# A nanobody against a YhzD-like protein

The target is a YhzD-like protein from Laceyella, possibly a single domain of it. Its binding site spans a face of beta strands and the adjoining loops, mixing aromatic, polar and charged side chains.

Target sequence: MYHMTVYSENGEVLIDQAVEAATDAAAKQEAHRLLQEKGYETKPHRVFHRTGRLVMFKPHQFDTKTSKATI

The binder is a 119-residue nanobody, starting from this sequence: QVQLAETGGGLVQPGGARTLSCAASESISSFVFMGWYRQAPGKPRELVAEINGDGEKYYGDSLKGRFTISRDNAANTVNLQMNNLAPEDTALYYCNALSFREGRTRHYWGQGTQVTVSS

Modelled complex:
């Protein structure tokens, strides 16, 4: 079982859903497809196995003016 | 409601070392990821380090192996050891955690602890 999160630059959740795949490679391919379809390739995102094994990771970057992120 | 509390900040001289600790109000084993971000004045908040439940570690690109994240299950803390500190490491350091329950994620953030590397 794999899971995907995608966030806006402000930390709002854009995607929070399961990814159906049998392997890390298949999960990465499906997640790449979803990111491209939505135009979210440059947004913060994470794809992980339910055990916490990280498959894809682009860390959060918050607004340069403040540190008041609420997520 | 989860709360994260950072400790270990303060003033340090260049070349010095410091360990930050993050205590959680529930077992740290309940989070799929825990880690540290930092934010310097006028800059975006950036990843410093992250550790998962299996002990796998991920570091931000700019750290050059000077920082080490670790999990202490007995103390219920996630710790960041920072070595060879430089003025560019001056920032507010935030603990962060991600839970995954019932098919949903939640992010949690501490209030931050200031590390200041004085010239």
């Amino acid at each position: 079982m794999y899971h995907m999160t995608v966030y806006s630059e402000n930390g709002e959740v854009l995607i929070d859903q399961a990814v159906e795949a049998a392997t890390d490679a298949a999960a990465k391919q499906e997640a790449h497809r979803l990111l491209q379809e939505k135009g979210y390739e440059t947004k913060p995102h994470r794809v992980f196995h339910r055990t916490g094994r990280l498959v894809m990771f682009k860390p959060h970057q918050f607004d340069t003016k403040t540190s008041k992120a609420t997520i | 409601q989860v709360q994260l509390a950072e400790t270990g900040g303060g003033l340090v001289q260049p070349g010095g070392a410091r360990t930050l600790s993050c205590a959680a109000s529930e077992s740290i084993s309940s989070f799929v990821f825990m880690g540290w971000y930092r934010q310097a004045p006028g800059k975006p908040r950036e990843l410093v380090a992250e550790i998962n439940g299996d002990g796998e570690k991920y570091y931000g690109d700019s750290l050059k192996g000077r920082f080490t994240i670790s999990r202490d299950n007995a103390a219920n803390t996630v710790n960041l050891q920072m070595n060879n500190l430089a003025p560019e490491d001056t920032a507010l350091y935030y603990c962060n955690a991600l839970s995954f329950r019932e098919g949903r994620t939640r992010h949690y953030w501490g209030q931050g602890t200031q590390v200041t590397v004085s010239s």

Numbering runs sequentially along each chain, without an antibody scheme. All structures and binding effects here are computed, not observed.

At the start, the binder's CDR3 loop lies across target H3, T5, Y7, D16 and F48. CDR1 and CDR2 meet the target between R46 and F57, and the framework rests against target P59, H60 and F62. Each design is compared with the parent sequence, meaning the best one so far.

## CDR3 and the target's strands

The first design combines T105->R and H107->L, and is predicted to weaken affinity greatly. In the parent, binder T105 hydrogen-bonds to target D16 and lies against T5 and F48, while binder H107 hydrogen-bonds to target Y7. Arginine may be too long for its spot and leucine cannot make that bond, but no reliable pose emerges to check either idea.

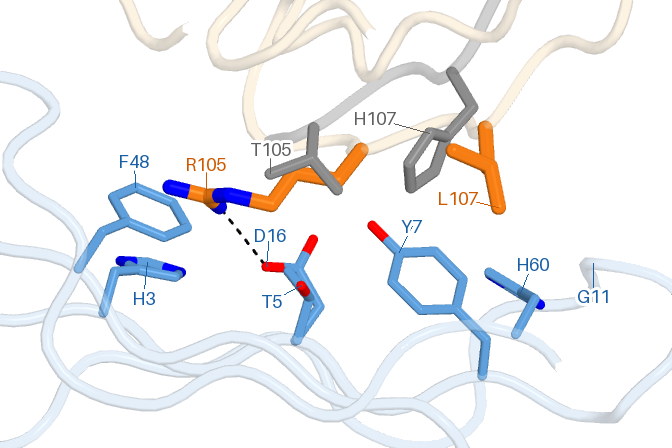
T105->R and H107->L near target T5, Y7, D16 and F48, with old side chains gray, new ones orange and target residues blue. Dashes in these pictures mark polar contacts in a single prediction; the text follows the consensus of the predictions, so the two can differ.

Given V32->A, F100->L and G103->E, the model expects diminished binding. Binder F100 rests on target H3, F48 and R50, whereas the other two positions only graze the target. Losing the ring is a natural suspect, though the swaps come together and the new pose is uncertain.

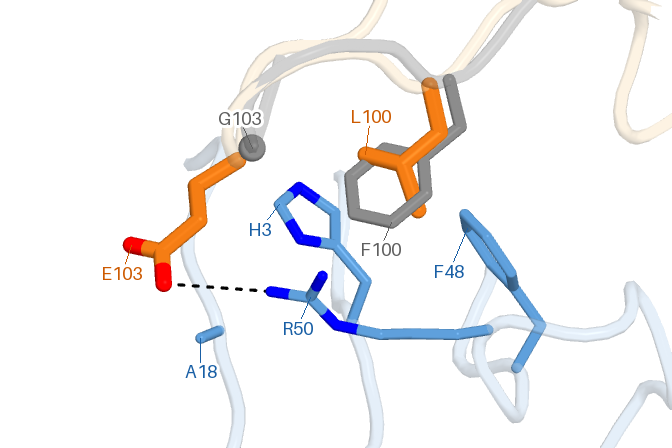
F100->L and G103->E near target H3, F48 and R50.

The interface after L98->I is plausibly less stable. Binder L98 leans on target R46. Isoleucine branches closer to the backbone and may fit differently here, but without a dependable pose the cause stays open.

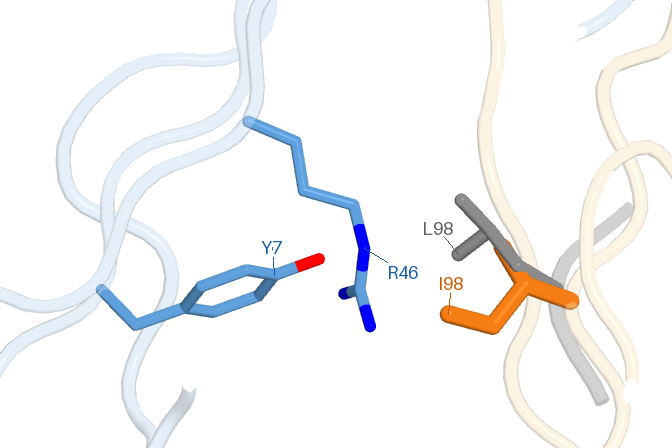
L98->I beside target Y7 and R46.

The predicted effect of E102->S on binding is about nil. Neither side chain holds a lasting contact with the target, so this CDR3 charge seems dispensable.

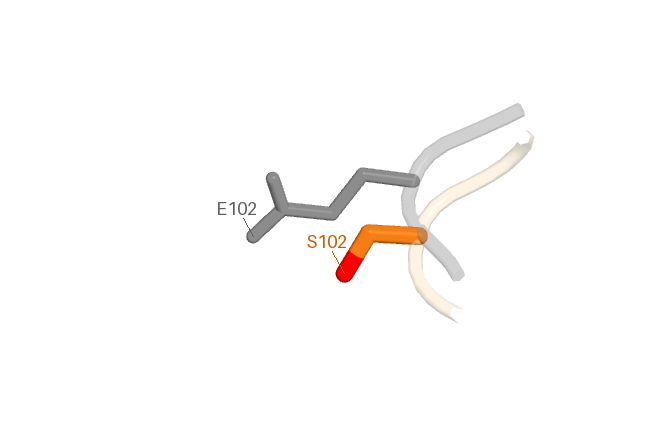
E102->S, with no target residue close enough to draw.

## CDR2 and the middle of the interface

D54->S is predicted to leave affinity roughly as is. Binder D54 only brushes target T51, and serine makes no steady contact. Framework R45 and W109 also lose their packing on target F62, at no evident cost.

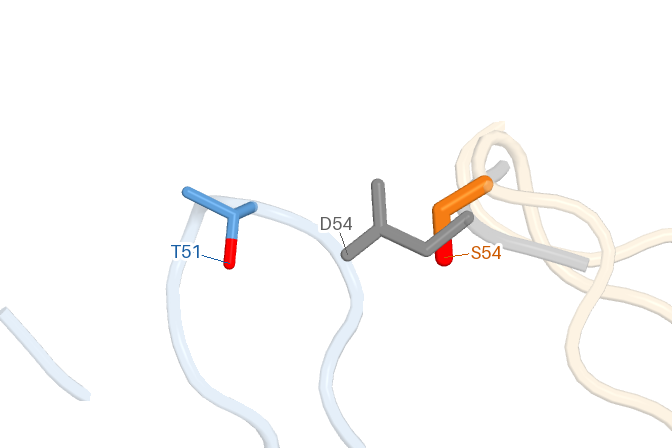
D54->S beside target T51.

With F33->M and Y58->I, the model expects poorer binding. Binder F33 in CDR1 sits among target R46, F48, G52 and L54, and binder Y58 also covers target L54. Both rings go at once and the model cannot place the result reliably, so neither swap can be singled out.

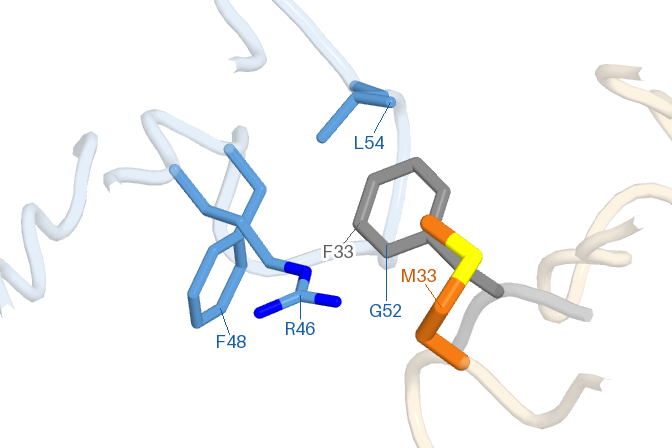
F33->M among target R46, F48, G52 and L54.

After L98->I and G103->D, the interface is plausibly less stable. The parent touches target R46 through L98, and only lightly meets target H3 and D16 through G103. The new pose is unresolved, and the aspartate evidently does not rescue the isoleucine.

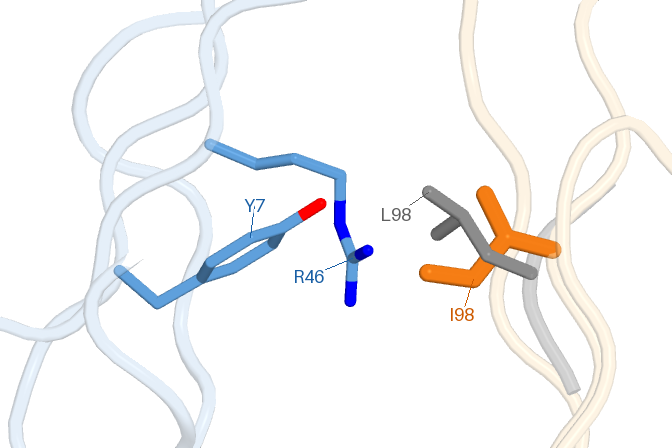
L98->I near target Y7 and R46.

The computed effect of E50->Y, N52->S and R104->I is strongly unfavorable. Binder E50 forms a salt bridge with target R46, binder N52 hydrogen-bonds to the backbone of target G52, and binder R104 skims target D16. Tyrosine cannot replace the charge pairing, a likely cost, although no trustworthy pose separates the swaps.

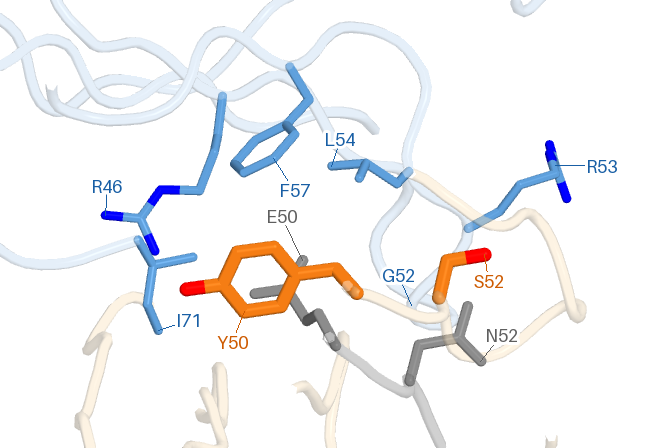
E50->Y and N52->S near target R46, G52 and F57.

Y58->L with T105->I is predicted to weaken affinity. Binder Y58 gives up the ring that lies on target L54, and T105 gives up its hydroxyl beside target D16. Isoleucine branches like threonine but cannot hydrogen-bond through its side chain, which may matter, though the binding mode is unclear.

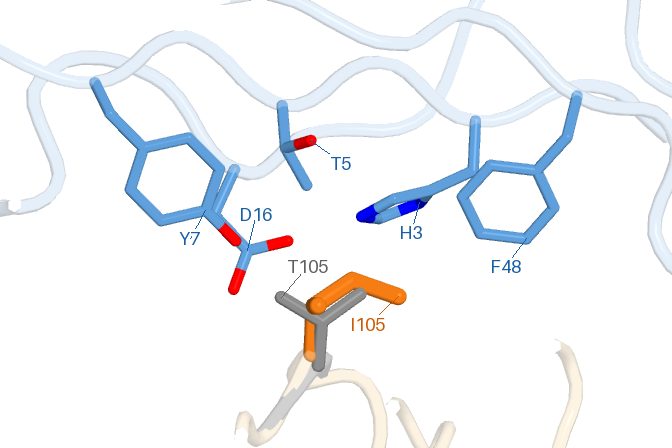
T105->I overlaid on the parent's pose, near target T5, D16 and F48.

Given L98->I, G103->D and H107->D, the model expects greatly improved binding. Binder I98 still meets target R46, and D103 lightly touches target H3, D16 and R50. Binder D107 keeps the hydrogen bond to target Y7 while letting go of I71. Elsewhere, binder T105 gains a hydrogen bond to target T5, and W109 settles against target H60.

The first two swaps fared worse without H107->D, so that swap makes the difference in this background. A compact carboxylate may be a better acceptor for the tyrosine hydroxyl, and may suit the nearby positive charge of target R46. All three swaps enter the parent sequence.

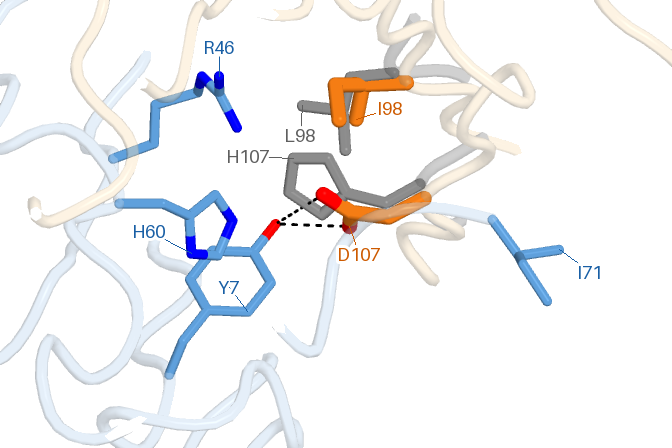
H107->D and L98->I near target Y7, R46, H60 and I71.

The interface after G53->S is plausibly as stable as before. Binder G53 has no steady contact, while serine hydrogen-bonds to the backbone of target T51. A bond at an interface edge may do little more than replace one to water. The parent keeps its glycine.

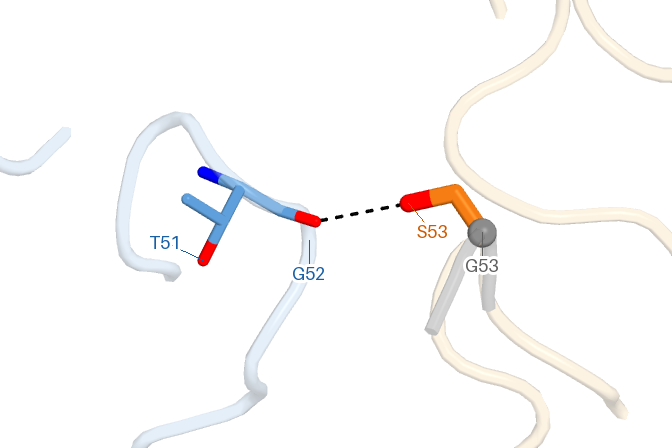
G53->S beside target T51 and G52.

## The aromatic contacts and the CDR2 edge

The predicted effect of Y58->E and F100->G is strongly unfavorable. Binder Y58 covers target L54, and F100 covers target H3 and F48. One swap puts a charge by a hydrophobic residue and the other removes a side chain entirely. Either could hurt, and no clear pose remains.

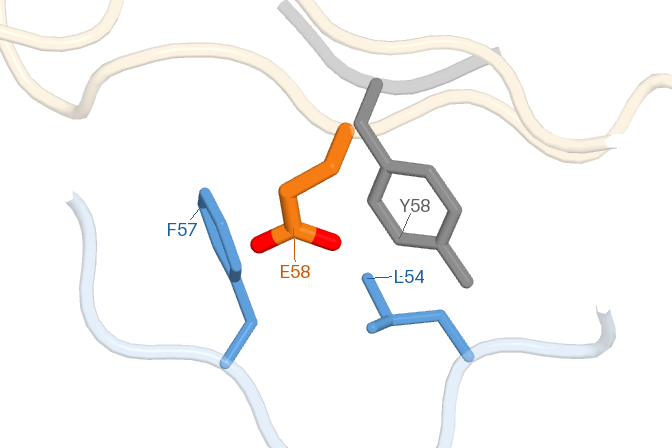
Y58->E near target L54 and F57.

F33->V with Y58->K is predicted to weaken affinity sharply. Valine probably cannot fill the space binder F33 occupies against target R46, F48 and L54, and lysine brings a charge to that same leucine. With the pose uncertain, the blame stays shared.

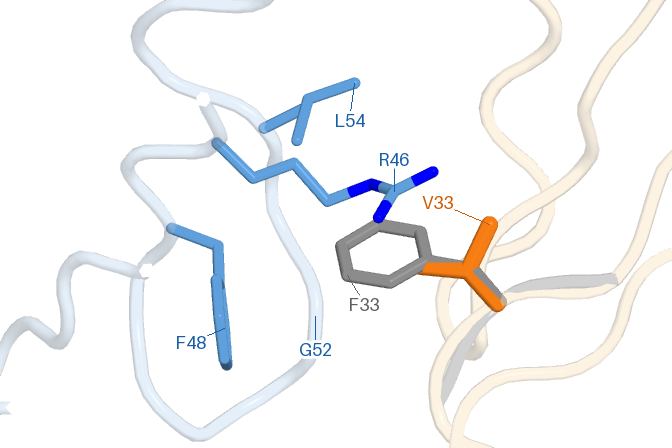
F33->V overlaid on the parent's pose, among target R46, F48, G52 and L54.

Given Y58->T, the model expects improved binding. Tyrosine lay on target L54, whereas threonine touches target F57. Binder F33 loses contact with target G52, and I98 loosens from target R46. These shifts do not clearly explain the gain, but they show that position 58 needs no ring. Its earlier replacements all came with other swaps, which may have caused those losses. T58 joins the parent sequence.

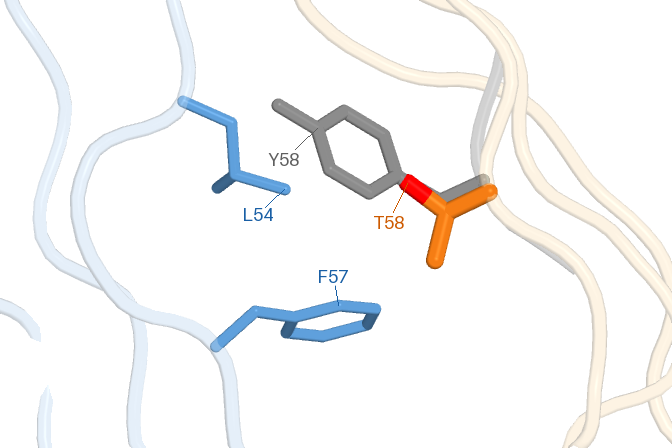
Y58->T near target L54 and F57.

After G53->S and D54->L, the interface is plausibly more stable. Binder S53 again bonds to the backbone of target T51. Binder position 54, which only grazed T51, now lays a leucine against target R53, whose long aliphatic stem can support hydrophobic packing. G53->S alone was neutral in an earlier parent, which points to the leucine or to the pair together. Both are carried forward.

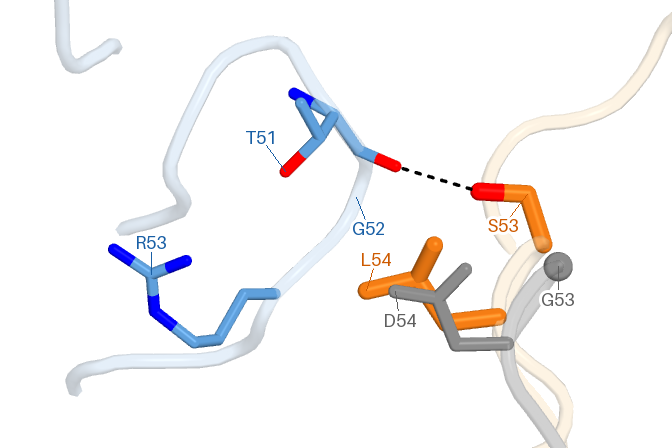
D54->L and G53->S near target T51, G52 and R53.

## CDR3 and its neighbors

The computed effect of I98->T and D107->W is strongly unfavorable. Binder position 98 loses its faint contact with target R46. Tryptophan lies against target Y7 and G11 but lacks the aspartate's hydrogen bond to Y7. Bonds also vanish from binder Y37 to target H60, from R45 to target Q61, and from T105 to target T5, suggesting that the pair shifts the whole binder.

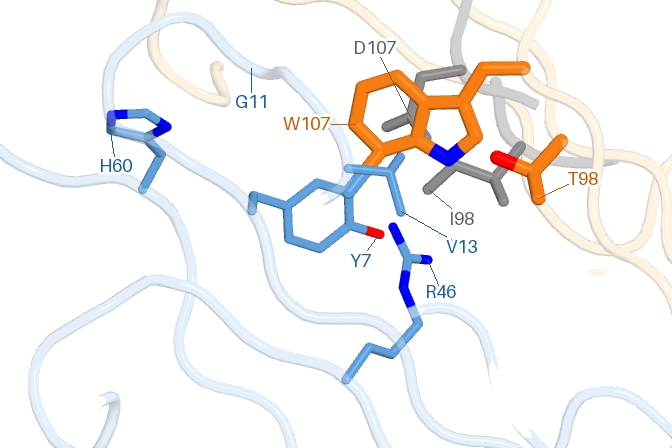
D107->W and I98->T near target Y7, G11, R46 and H60.

L54->S, R104->Y and T105->H together are predicted to weaken affinity greatly. The parent's L54 rests on target R53, its R104 grazes target D16, and its T105 bonds to target T5 and D16. No reliable pose emerges. Every design replacing T105 has fared worse, though always with other swaps present.

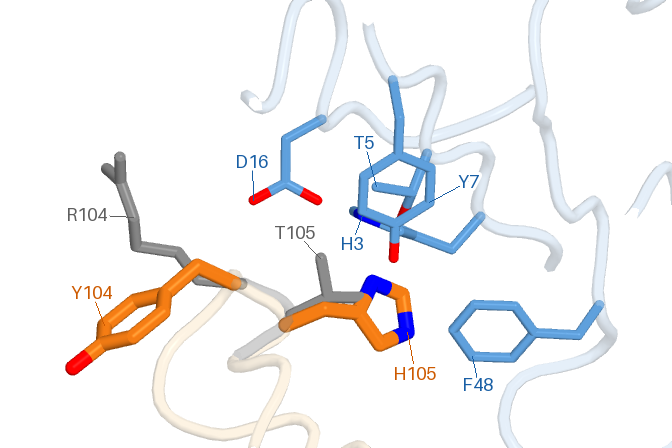
T105->H and R104->Y overlaid on the parent's pose, near target T5, D16 and F48.

Given F100->Q, the model expects much diminished binding. Glutamine still touches target H3 and F48, and both it and binder T105 gain hydrogen bonds to H3. However, T105 slips off target F48, and binder R45 loses its backbone bond to target Q61. This lone swap suggests that extra polar bonds cannot replace a broad aromatic face here, consistent with the designs carrying leucine or glycine.

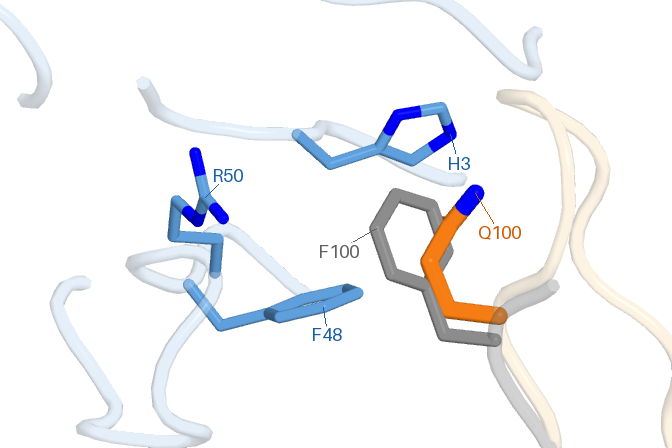
F100->Q near target H3, F48 and R50.

The interface after L54->K, I98->W and D103->Q is plausibly far less stable. In this parent, binder D103 forms a salt bridge with target R50, L54 lies on target R53, and I98 just reaches target R46. Glutamine drops the charge, lysine may repel R53, and tryptophan may crowd the center. The pose is too uncertain to tell which matters most.

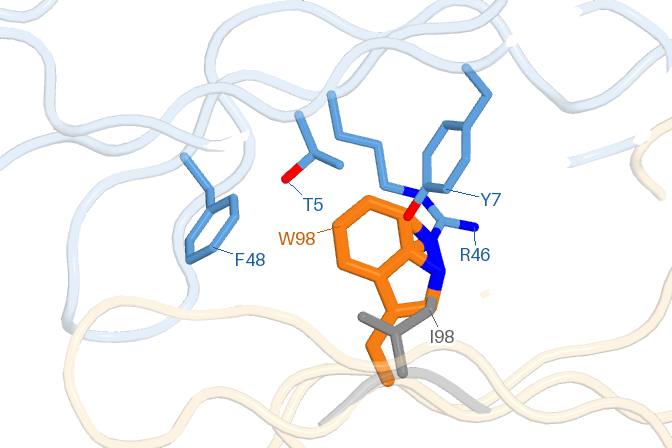
I98->W near target T5, Y7, R46 and F48.

## The whole interface

The best design carries G53->S, D54->L, Y58->T, L98->I, G103->D and H107->D. It is predicted to bind far better than the starting nanobody, and its interface is modelled with confidence.

Final sequence: QVQLAETGGGLVQPGGARTLSCAASESISSFVFMGWYRQAPGKPRELVAEINSLGEKTYGDSLKGRFTISRDNAANTVNLQMNNLAPEDTALYYCNAISFREDRTRDYWGQGTQVTVSS

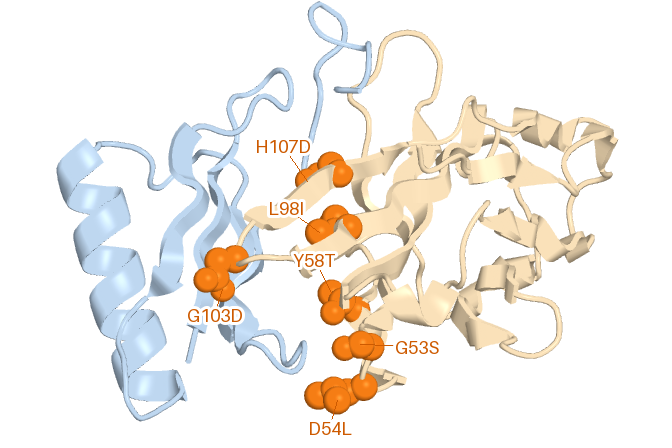
The final complex, with the target pale blue, the binder pale orange and side chains that differ from the start as orange spheres.

The predictions favor aromatic cover for target F48, supplied by binder F100 and F33, with the firmest evidence for F100. Around it they favor acidic side chains: binder E50 for target R46, D103 for target R50, and especially D107 for target Y7. Binder 105 appears to need a small hydroxyl-bearing residue that reaches target T5 and D16.

In CDR2, the favored arrangement has N52 and S53 bonding to the target's loop backbone, leucine at 54 against target R53, and threonine at 58 against target F57. Framework Y37, P44, R45, L47 and W109 hold the target's stretch from F57 to D63, though none is tested by a swap. Binder 102 tolerates serine.

The predictions argue against a polar replacement for F100 and, less directly, against shrinking F33, removing the acidic partners, or putting bulky residues at 98, 105 and 107. They also favor judging swaps in context, since L98->I is unfavorable alone yet belongs to the best design.